The target is a pyrroline-5-carboxylate reductase catalytic N-terminal domain-containing protein from an unclassified Sphingomonas.

Target sequence: MKIAVIGTGRVGSAIAPNIAAAGHDVVYGVRDPADPKHAGGDGIARRSTADAAAWADIIVLAIGWDAVDGALATMGPITGKILIDPINPYDFRNNLAPLIAPDQSAAVLLQAKTDAVVVKALNQVGSGVMADAPVRRIKPLQFVAADDATAKAAVMQLLTDIGFDVRDAGGLDYARELEGMARLWIAQAFGLGLAPTMGWALTGPDA

Starting nanobody (VHH), numbered sequentially along the chain: QVQLQESGGGLVQPGGSLRLSCAASGTDYTIENMGWYRQAPGKERELVASIAEEDIILYAESVEGRFTISRDNVKNTLYLQMNSLKPEDTAMYYCRDLDTDSWGQGTQVTVSS

Here is the predicted structure of the unmutated complex.
Amino acid sequence: MKIAVIGTGRVGSAIAPNIAAAGHDVVYGVRDPADPKHAGGDGIARRSTADAAAWADIIVLAIGWDAVDGALATMGPITGKILIDPINPYDFRNNLAPLIAPDQSAAVLLQAKTDAVVVKALNQVGSGVMADAPVRRIKPLQFVAADDATAKAAVMQLLTDIGFDVRDAGGLDYARELEGMARLWIAQAFGLGLAPTMGWALTGPDA
Amino acid sequence: QVQLQESGGGLVQPGGSLRLSCAASGTDYTIENMGWYRQAPGKERELVASIAEEDIILYAESVEGRFTISRDNVKNTLYLQMNSLKPEDTAMYYCRDLDTDSWGQGTQVTVSS
């Protein structure tokens, strides 16, 4: 599949190498590909956000909540493309204060802004867990929420390929719970004495 | 393994200020996911403040508004500015690298009138 990772921050740089190693075609989408800050040694092409989005089948929006409107405008037409939303709508500098109303989610708000097919995923653990997922003895859990069954299946396959134990979380309205799961992970990993190497696992009677 | 060394503790009167430092050495990476913890006699170790990737900053409710965590990536050093100190802040304060689960030896802060 052709994957565009919009943004080269912690999330983008954690997942793009793993996507390439799994045999998918991946590029970064950046504001200015010629900016020296994008000089990377990872062998993954940097393209403008517009070029990356036009090329891709799946777009990962690996940016902050405050950058969403600008990125959507820059990408241009993305009708019917899959848009993965890894965004956690919290004020990271203010004790994770919510940036949106308690009955909303970033994914549902994003879906209202675009005719791309929004899929909620890649928001539930820190970038370190995402980066080393392919080599973990126990695969970290990753839920996927979406309303479109075909888009959900494609994203679930992509996340399986990059080392997650992938589970269907239901419709896109469950993204609110997945964003809450992220808030809990951050509090545990960075506050309550667990480690940022912690991932989630789903256990059962026959685990 | 990263080596962590706290400094800046001491005896201070209520309402006073201290600045704790935690110098990281023995590593070629810049510290990132770090925390200050404290333990008073007979109590469990508790989070005071953490600073992490994406500039995520968390404070315990008991110190919010009085303490400020920061880091200097050039010096590879973590800081805790403690203002408006109370007797309840008396504890051994520990620096922790959250990625490696490495701890410093601690520095004592004593707030007494």
């Amino acid at each position: 599949m052709k994957i565009a990772v919009i943004g080269t921050g912690r999330v983008g740089s954690a997942i793009a190498p793993n996507i390439a190693a799994a045999g998918h075609d991946v590029v970064y989408g950046v504001r200015d590909p010629a900016d020296p800050k994008h000089a990377g040694g990872d062998g993954i092409a940097r393209r403008s956000t517009a070029d990356a989005a036009a090329w891709a089948d799946i777009i990962v929006l690996a940016i902050g909540w405050d950058a969403v409107d600008g990125a959507l405008a820059t990408m241009g037409p993305i009708t019917g493309k899959i848009l993965i939303d890894p965004i956690n709508p919290y004020d990271f500098r203010n004790n994770l204060a919510p940036l949106i109303a308690p009955d909303q989610s970033a994914a549902v708000l994003l879906q209202a802004k675009t005719d791309a097919v929004v899929v909620k995923a890649l928001n539930q653990v820190g970038s370190g867990v995402m980066a080393d997922a392919p080599v973990r003895r126990i695969k970290p859990l990753q839920f996927v929420a979406a309303d479109d069954a075909t888009a959900k299946a494609a994203v679930m396959q992509l996340l399986t390929d990059i080392g997650f134990d992938v589970r269907d979380a239901g419709g896109l309205d469950y993204a609110r719970e997945l964003e809450g799961m992220a808030r809990l992970w951050i509090a545990q990993a960075f506050g309550l004495g667990l480690a940022p190497t912690m991932g989630w696992a789903l256990t059962g009677p026959d685990a | 393994q990263v080596q962590l060394q706290e400094s800046g503790g001491g005896l201070v009167q209520p309402g006073g200020s201290l600045r704790l430092s935690c110098a990281a050495s023995g590593t070629d990476y810049t510290i990132e996911n770090m925390g200050w913890y404290r333990q008073a006699p007979g109590k469990e170790r508790e989070l005071v403040a953490s600073i992490a990737e994406e500039d995520i900053i968390l404070y315990a409710e008991s110190v919010e508004g009085r303490f400020t965590i920061s880091r200097d990536n050039v010096k590879n050093t973590l800081y805790l500015q403690m203002n408006s100190l109370k007797p309840e802040d008396t504890a051994m304060y520990y620096c922790r690298d959250l990625d490696t689960d490495s701890w410093g030896q601690g520095t004592q802060v004593t707030v007494s009138s």

All structures and binding outcomes here are computed predictions, and none has been measured.

## Trial 1: A52S

Per the model, binding after A52S moves sharply downward relative to the starting design, which remains the incumbent. Ala52 in the binder's CDR2 rests against target Phe190, and with serine there is no reliable pose. A hydroxyl is probably costly to bury against this aromatic ring.

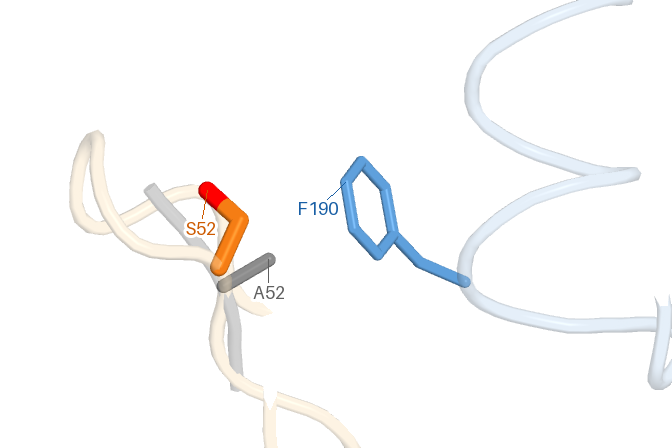
A52S beside target Phe190, with the old side chain in gray, the new one in orange and the target in blue. These views use one predicted model apiece and draw its polar contacts as dashes; the discussion ignores those that don't recur across predictions.

## Trial 2: L98N

Where L98N is made, predicted affinity slips. Leu98 in CDR3 lies against target Phe190 and Pro196, whereas asparagine only grazes Phe190. Lost nonpolar packing is the likely cause, although several CDR1 and CDR2 contacts also shift.

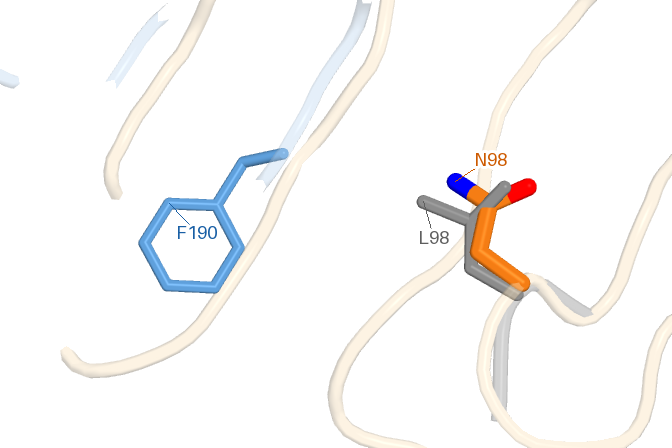
L98N near target Phe190, with the old binder laid onto the new pose.

## Trial 3: L58M

The L58M variant is predicted to bind worse than the incumbent. Leu58 in CDR2 meets target Asn95, Leu96 and Phe190. Methionine keeps the last two and trades Asn95 for Gly191, but its flexible, unbranched chain may fit less snugly.

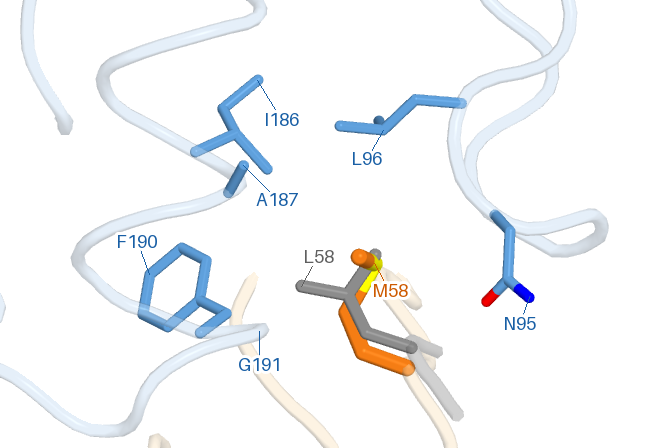
L58M among target Asn95, Leu96, Phe190 and Gly191.

## Trial 4: L58F

Evaluated in the model, L58F hurts binding. Phenylalanine keeps leucine's partners and adds target Ile186, Ala187 and Gly191, while binder Glu64 loses its hydrogen bond to target Asn95. Accommodating the ring may cost more than the extra contact returns.

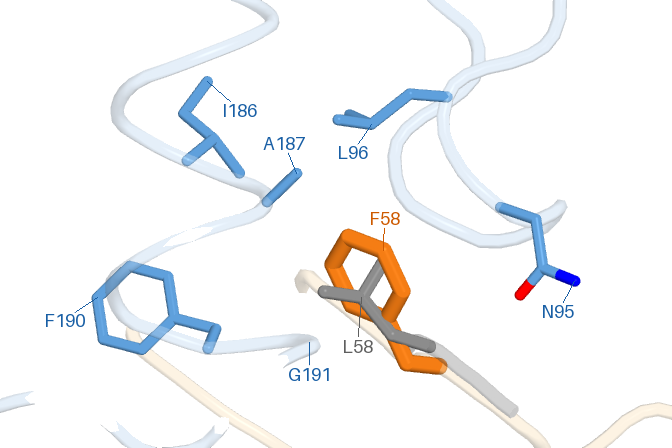
L58F among target Asn95, Leu96, Ile186 and Phe190.

## Trial 5: E32D

In predicted binding, E32D leaves the binder on par with the incumbent, so Glu32 stays. Either acid at this CDR1 position forms a salt bridge with target Arg10, with some rearrangement of contacts at binder Glu53 and Glu54. Side-chain length appears to matter little here.

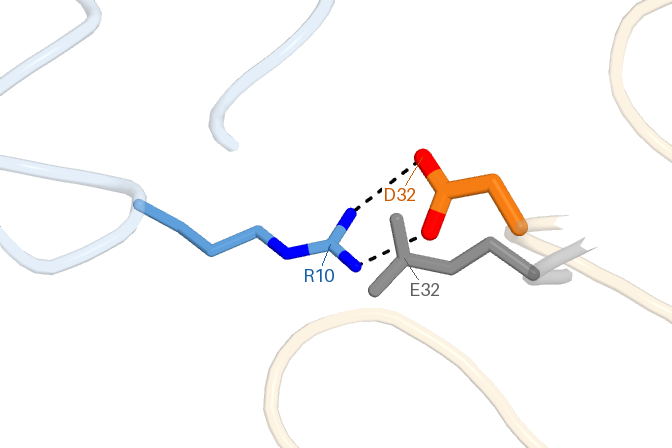
E32D beside target Arg10.

## Trial 6: L98I

Per the model, binding after L98I moves upward, and this variant becomes the incumbent. Isoleucine retains the packing against target Phe190 and Pro196. Binder Glu54 gains a salt bridge to target Arg10, while binder Asn33 leaves target Pro196 and binder Glu53 loses its hydrogen bond to target Ser127. The gain could reflect the beta-branched shape, the new salt bridge or both.

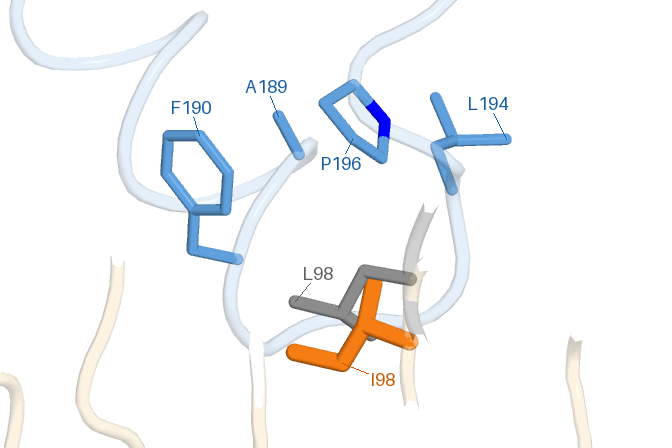
L98I among target Ala189, Phe190, Leu194 and Pro196.

## Trial 7: A52S

Where A52S is made on the new incumbent, computed affinity falls steeply. Alanine's contact with target Phe190 again gives way to a complex the model cannot place with confidence. Having isoleucine at binder position 98 does not make the hydroxyl more tolerable.

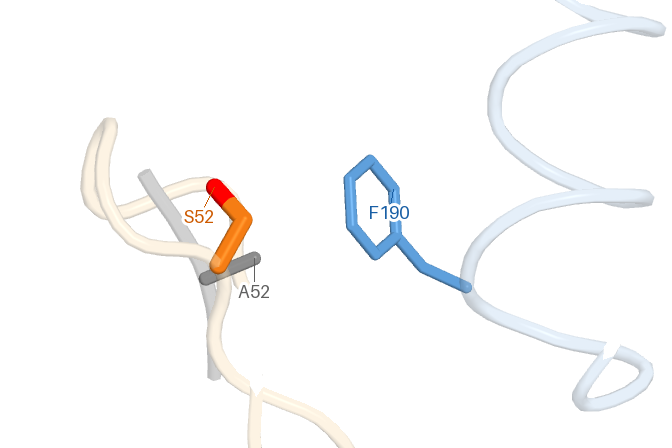
A52S beside target Phe190.

## Trial 8: S50D

The S50D variant is expected to bind far worse. Ser50 in CDR2 hydrogen-bonds to the backbone of target Phe190, and aspartate yields no dependable pose. A carboxylate cannot replace a hydroxyl as a donor, and it probably brings an unpaired charge into a tight space.

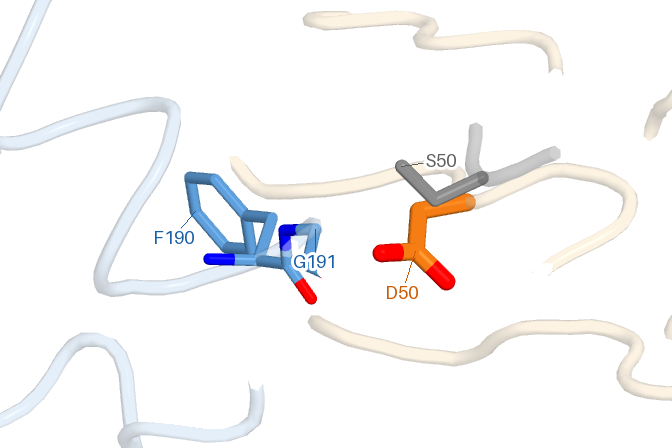
S50D beside target Phe190 and Gly191.

## Trial 9: Y59P

Evaluated computationally, Y59P hurts binding. Tyr59 in CDR2 uses its backbone to hydrogen-bond with target Asn95, whereas proline merely rests against that residue. Proline lacks an amide hydrogen and restricts the backbone, either of which could explain the lost bond.

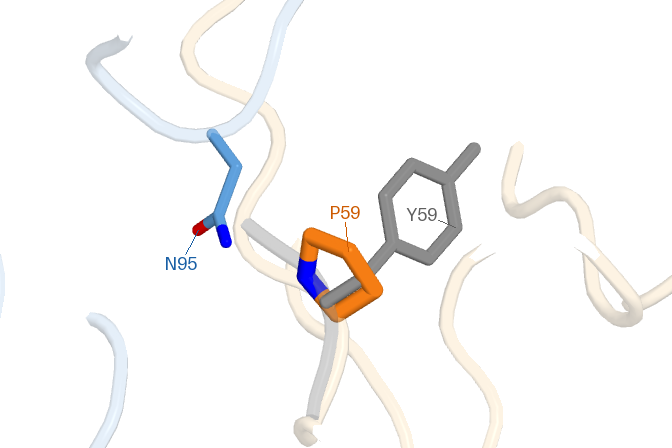
Y59P beside target Asn95.

## Trial 10: A52L

In predicted binding, A52L makes the binder far inferior to the incumbent. Alanine fits against target Phe190, but leucine leaves no credible pose. Taken with the serine trials, this suggests that the position needs to be both small and nonpolar.

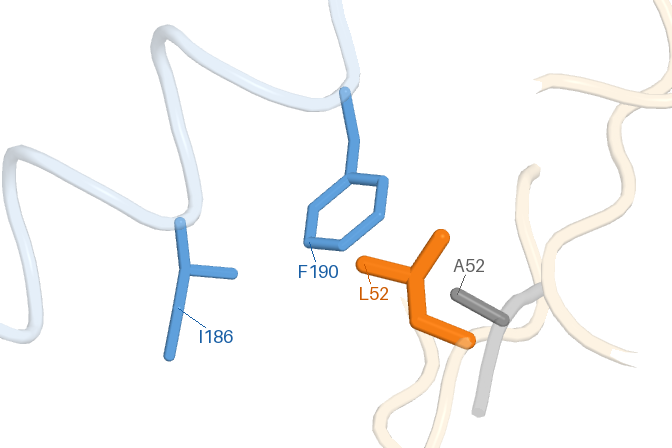
A52L beside target Ile186 and Phe190.

## Trial 11: E32Q

Per the model, binding after E32Q moves downward. Glutamine only brushes target Arg10, where glutamate forms a salt bridge. Binder Glu54 also loses its bridge to that arginine, though binder Glu53 regains its hydrogen bond to target Ser127. Since aspartate is tolerated, negative charge seems to be what position 32 supplies.

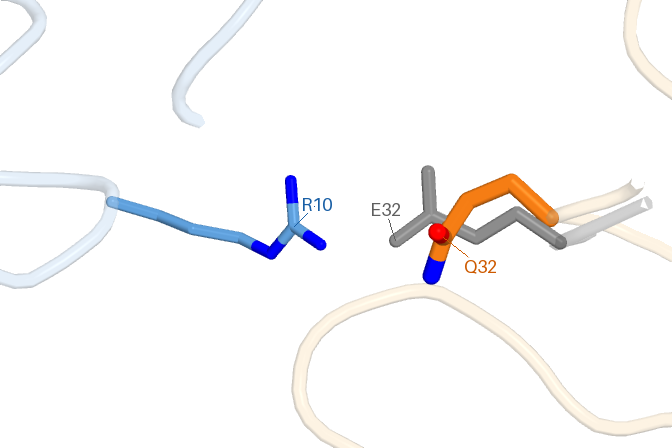
E32Q beside target Arg10.

## Trial 12: L58H

Where L58H is made, predicted affinity drops sharply. The incumbent's leucine sits against target Leu96 and Phe190, and the histidine variant has no trustworthy pose. A polar ring is probably a poor match for these hydrophobic neighbours.

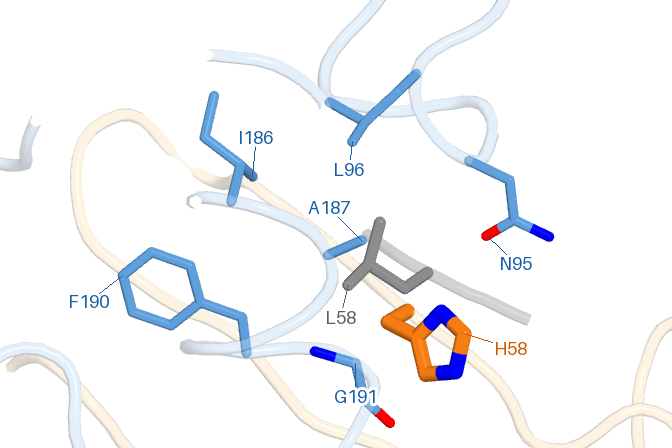
L58H among target Asn95, Leu96, Ile186 and Phe190.

## Trial 13: I98V

The I98V variant binds worse in the model. Isoleucine packs against target Phe190 and Pro196, while valine only skims target Ala189 and Pro196. Valine keeps the beta branch but is one carbon smaller, so reach appears to matter.

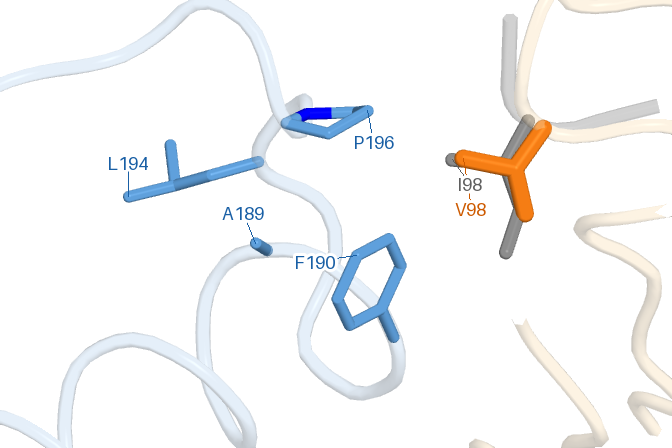
I98V among target Ala189, Phe190, Leu194 and Pro196.

## Trial 14: L58Y

Evaluated in the model, L58Y hurts binding severely. No reliable pose replaces leucine's packing against target Leu96 and Phe190. The penalty exceeds that of phenylalanine on the earlier incumbent, suggesting that the hydroxyl adds a burial cost to the ring's bulk.

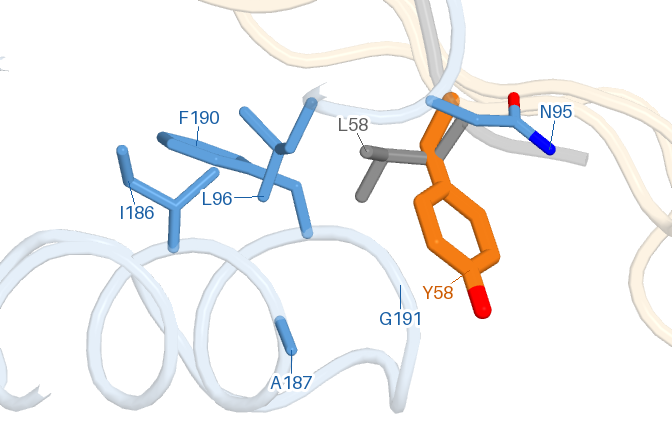
L58Y among target Asn95, Leu96, Ile186 and Phe190.

## Trial 15: I56W

For binding the target, I56W is predicted to make the binder far inferior to the incumbent. Ile56 in CDR2 nestles among target Phe92, Ile186 and Phe190, and with tryptophan the model finds no convincing complex. The indole is probably too large for this hydrophobic cluster.

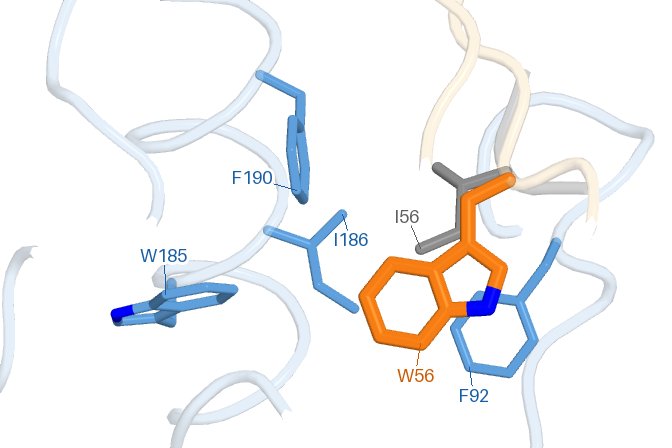
I56W among target Phe92, Trp185, Ile186 and Phe190.

## Trial 16: E54D

Per the model, binding after E54D moves neither up nor down appreciably, and the incumbent keeps Glu54. Aspartate at this CDR2 position preserves the packing and salt bridge with target Arg10 but no longer reaches target Phe92. That aromatic contact seems dispensable.

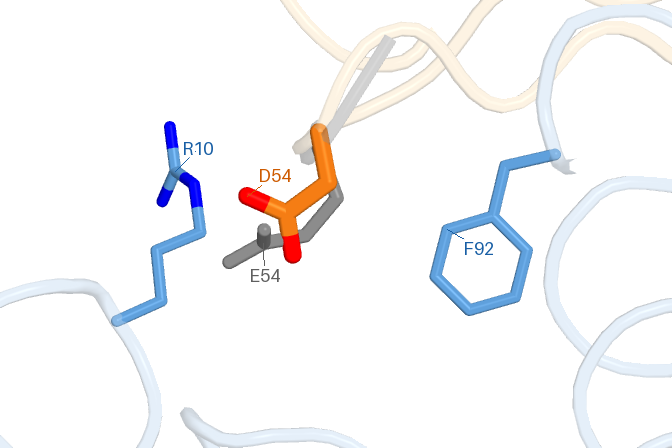
E54D beside target Arg10 and Phe92.

## Trial 17: Y59G

Where Y59G is made, predicted affinity climbs, and the change joins L98I in the incumbent. Glycine keeps the backbone hydrogen bond to target Asn95, while binder Glu64 loses its own bond to that residue. These contacts do not explain the gain. Added backbone freedom is one possibility, consistent with the setback from proline.

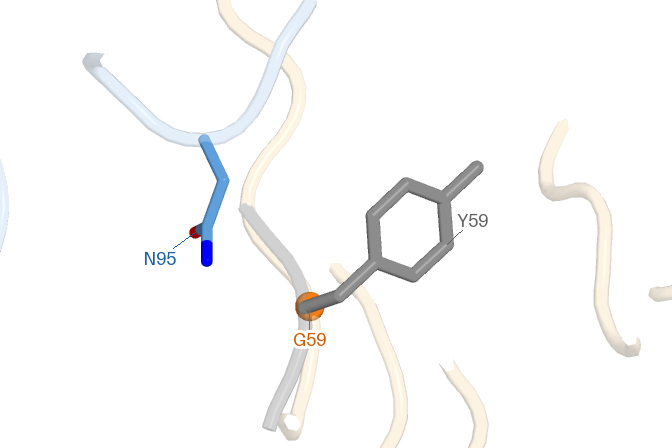
Y59G beside target Asn95.

## Trial 18: E53K

The E53K variant is predicted to bind far worse, and the incumbent stands. Glu53 in CDR2 lies against target Arg10 and Phe190. Lysine loses the Phe190 contact and puts a positive charge beside Arg10, which loses its salt bridge with binder Glu32. Repulsion likely outweighs a new contact between binder Leu58 and target Ile186.

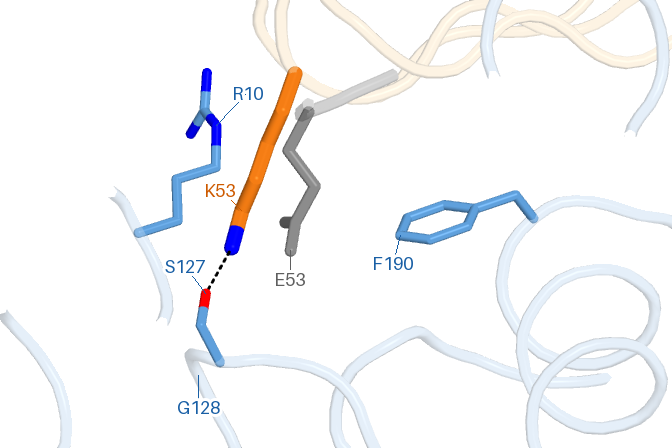
E53K among target Arg10, Ser127, Gly128 and Phe190.

## The resulting design

The best design overall carries L98I and Y59G. It is predicted to bind far better than the start, with moderate confidence in the modelled interface.

Final sequence: QVQLQESGGGLVQPGGSLRLSCAASGTDYTIENMGWYRQAPGKERELVASIAEEDIILGAESVEGRFTISRDNVKNTLYLQMNSLKPEDTAMYYCRDIDTDSWGQGTQVTVSS

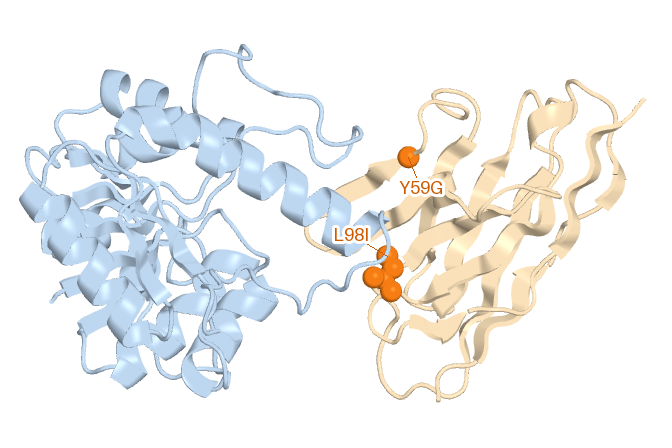
The whole final complex, with the target in pale blue, the binder in pale orange and the side chains that differ from the start as orange spheres.

## What this target wants

The predictions favor a closely fitted, mostly nonpolar surface around target Phe190, built largely from CDR2. On the binder, that means a tiny alanine at 52, isoleucine at 56, leucine at 58 and isoleucine at 98, with Ser50 bonding to the target backbone. Changes to avoid are serine or added bulk at 52, an acid at 50, tryptophan at 56, rings or methionine at 58, and smaller or polar side chains at 98.

Around target Arg10, the predictions favor acids. Glutamate and aspartate serve about equally at binder positions 32 and 54, while neutralizing 32 weakens predicted binding and a positive charge at 53 weakens it greatly.

Along the target loop from Phe92 to Asn95, the modelled binder forms backbone hydrogen bonds through Ile57 and Gly59, and a salt bridge from its Asp55 to target Arg93. Positions 55 and 57 remain untested. At 59, the predictions favor glycine, which keeps the backbone bond, and disfavor proline, which loses it.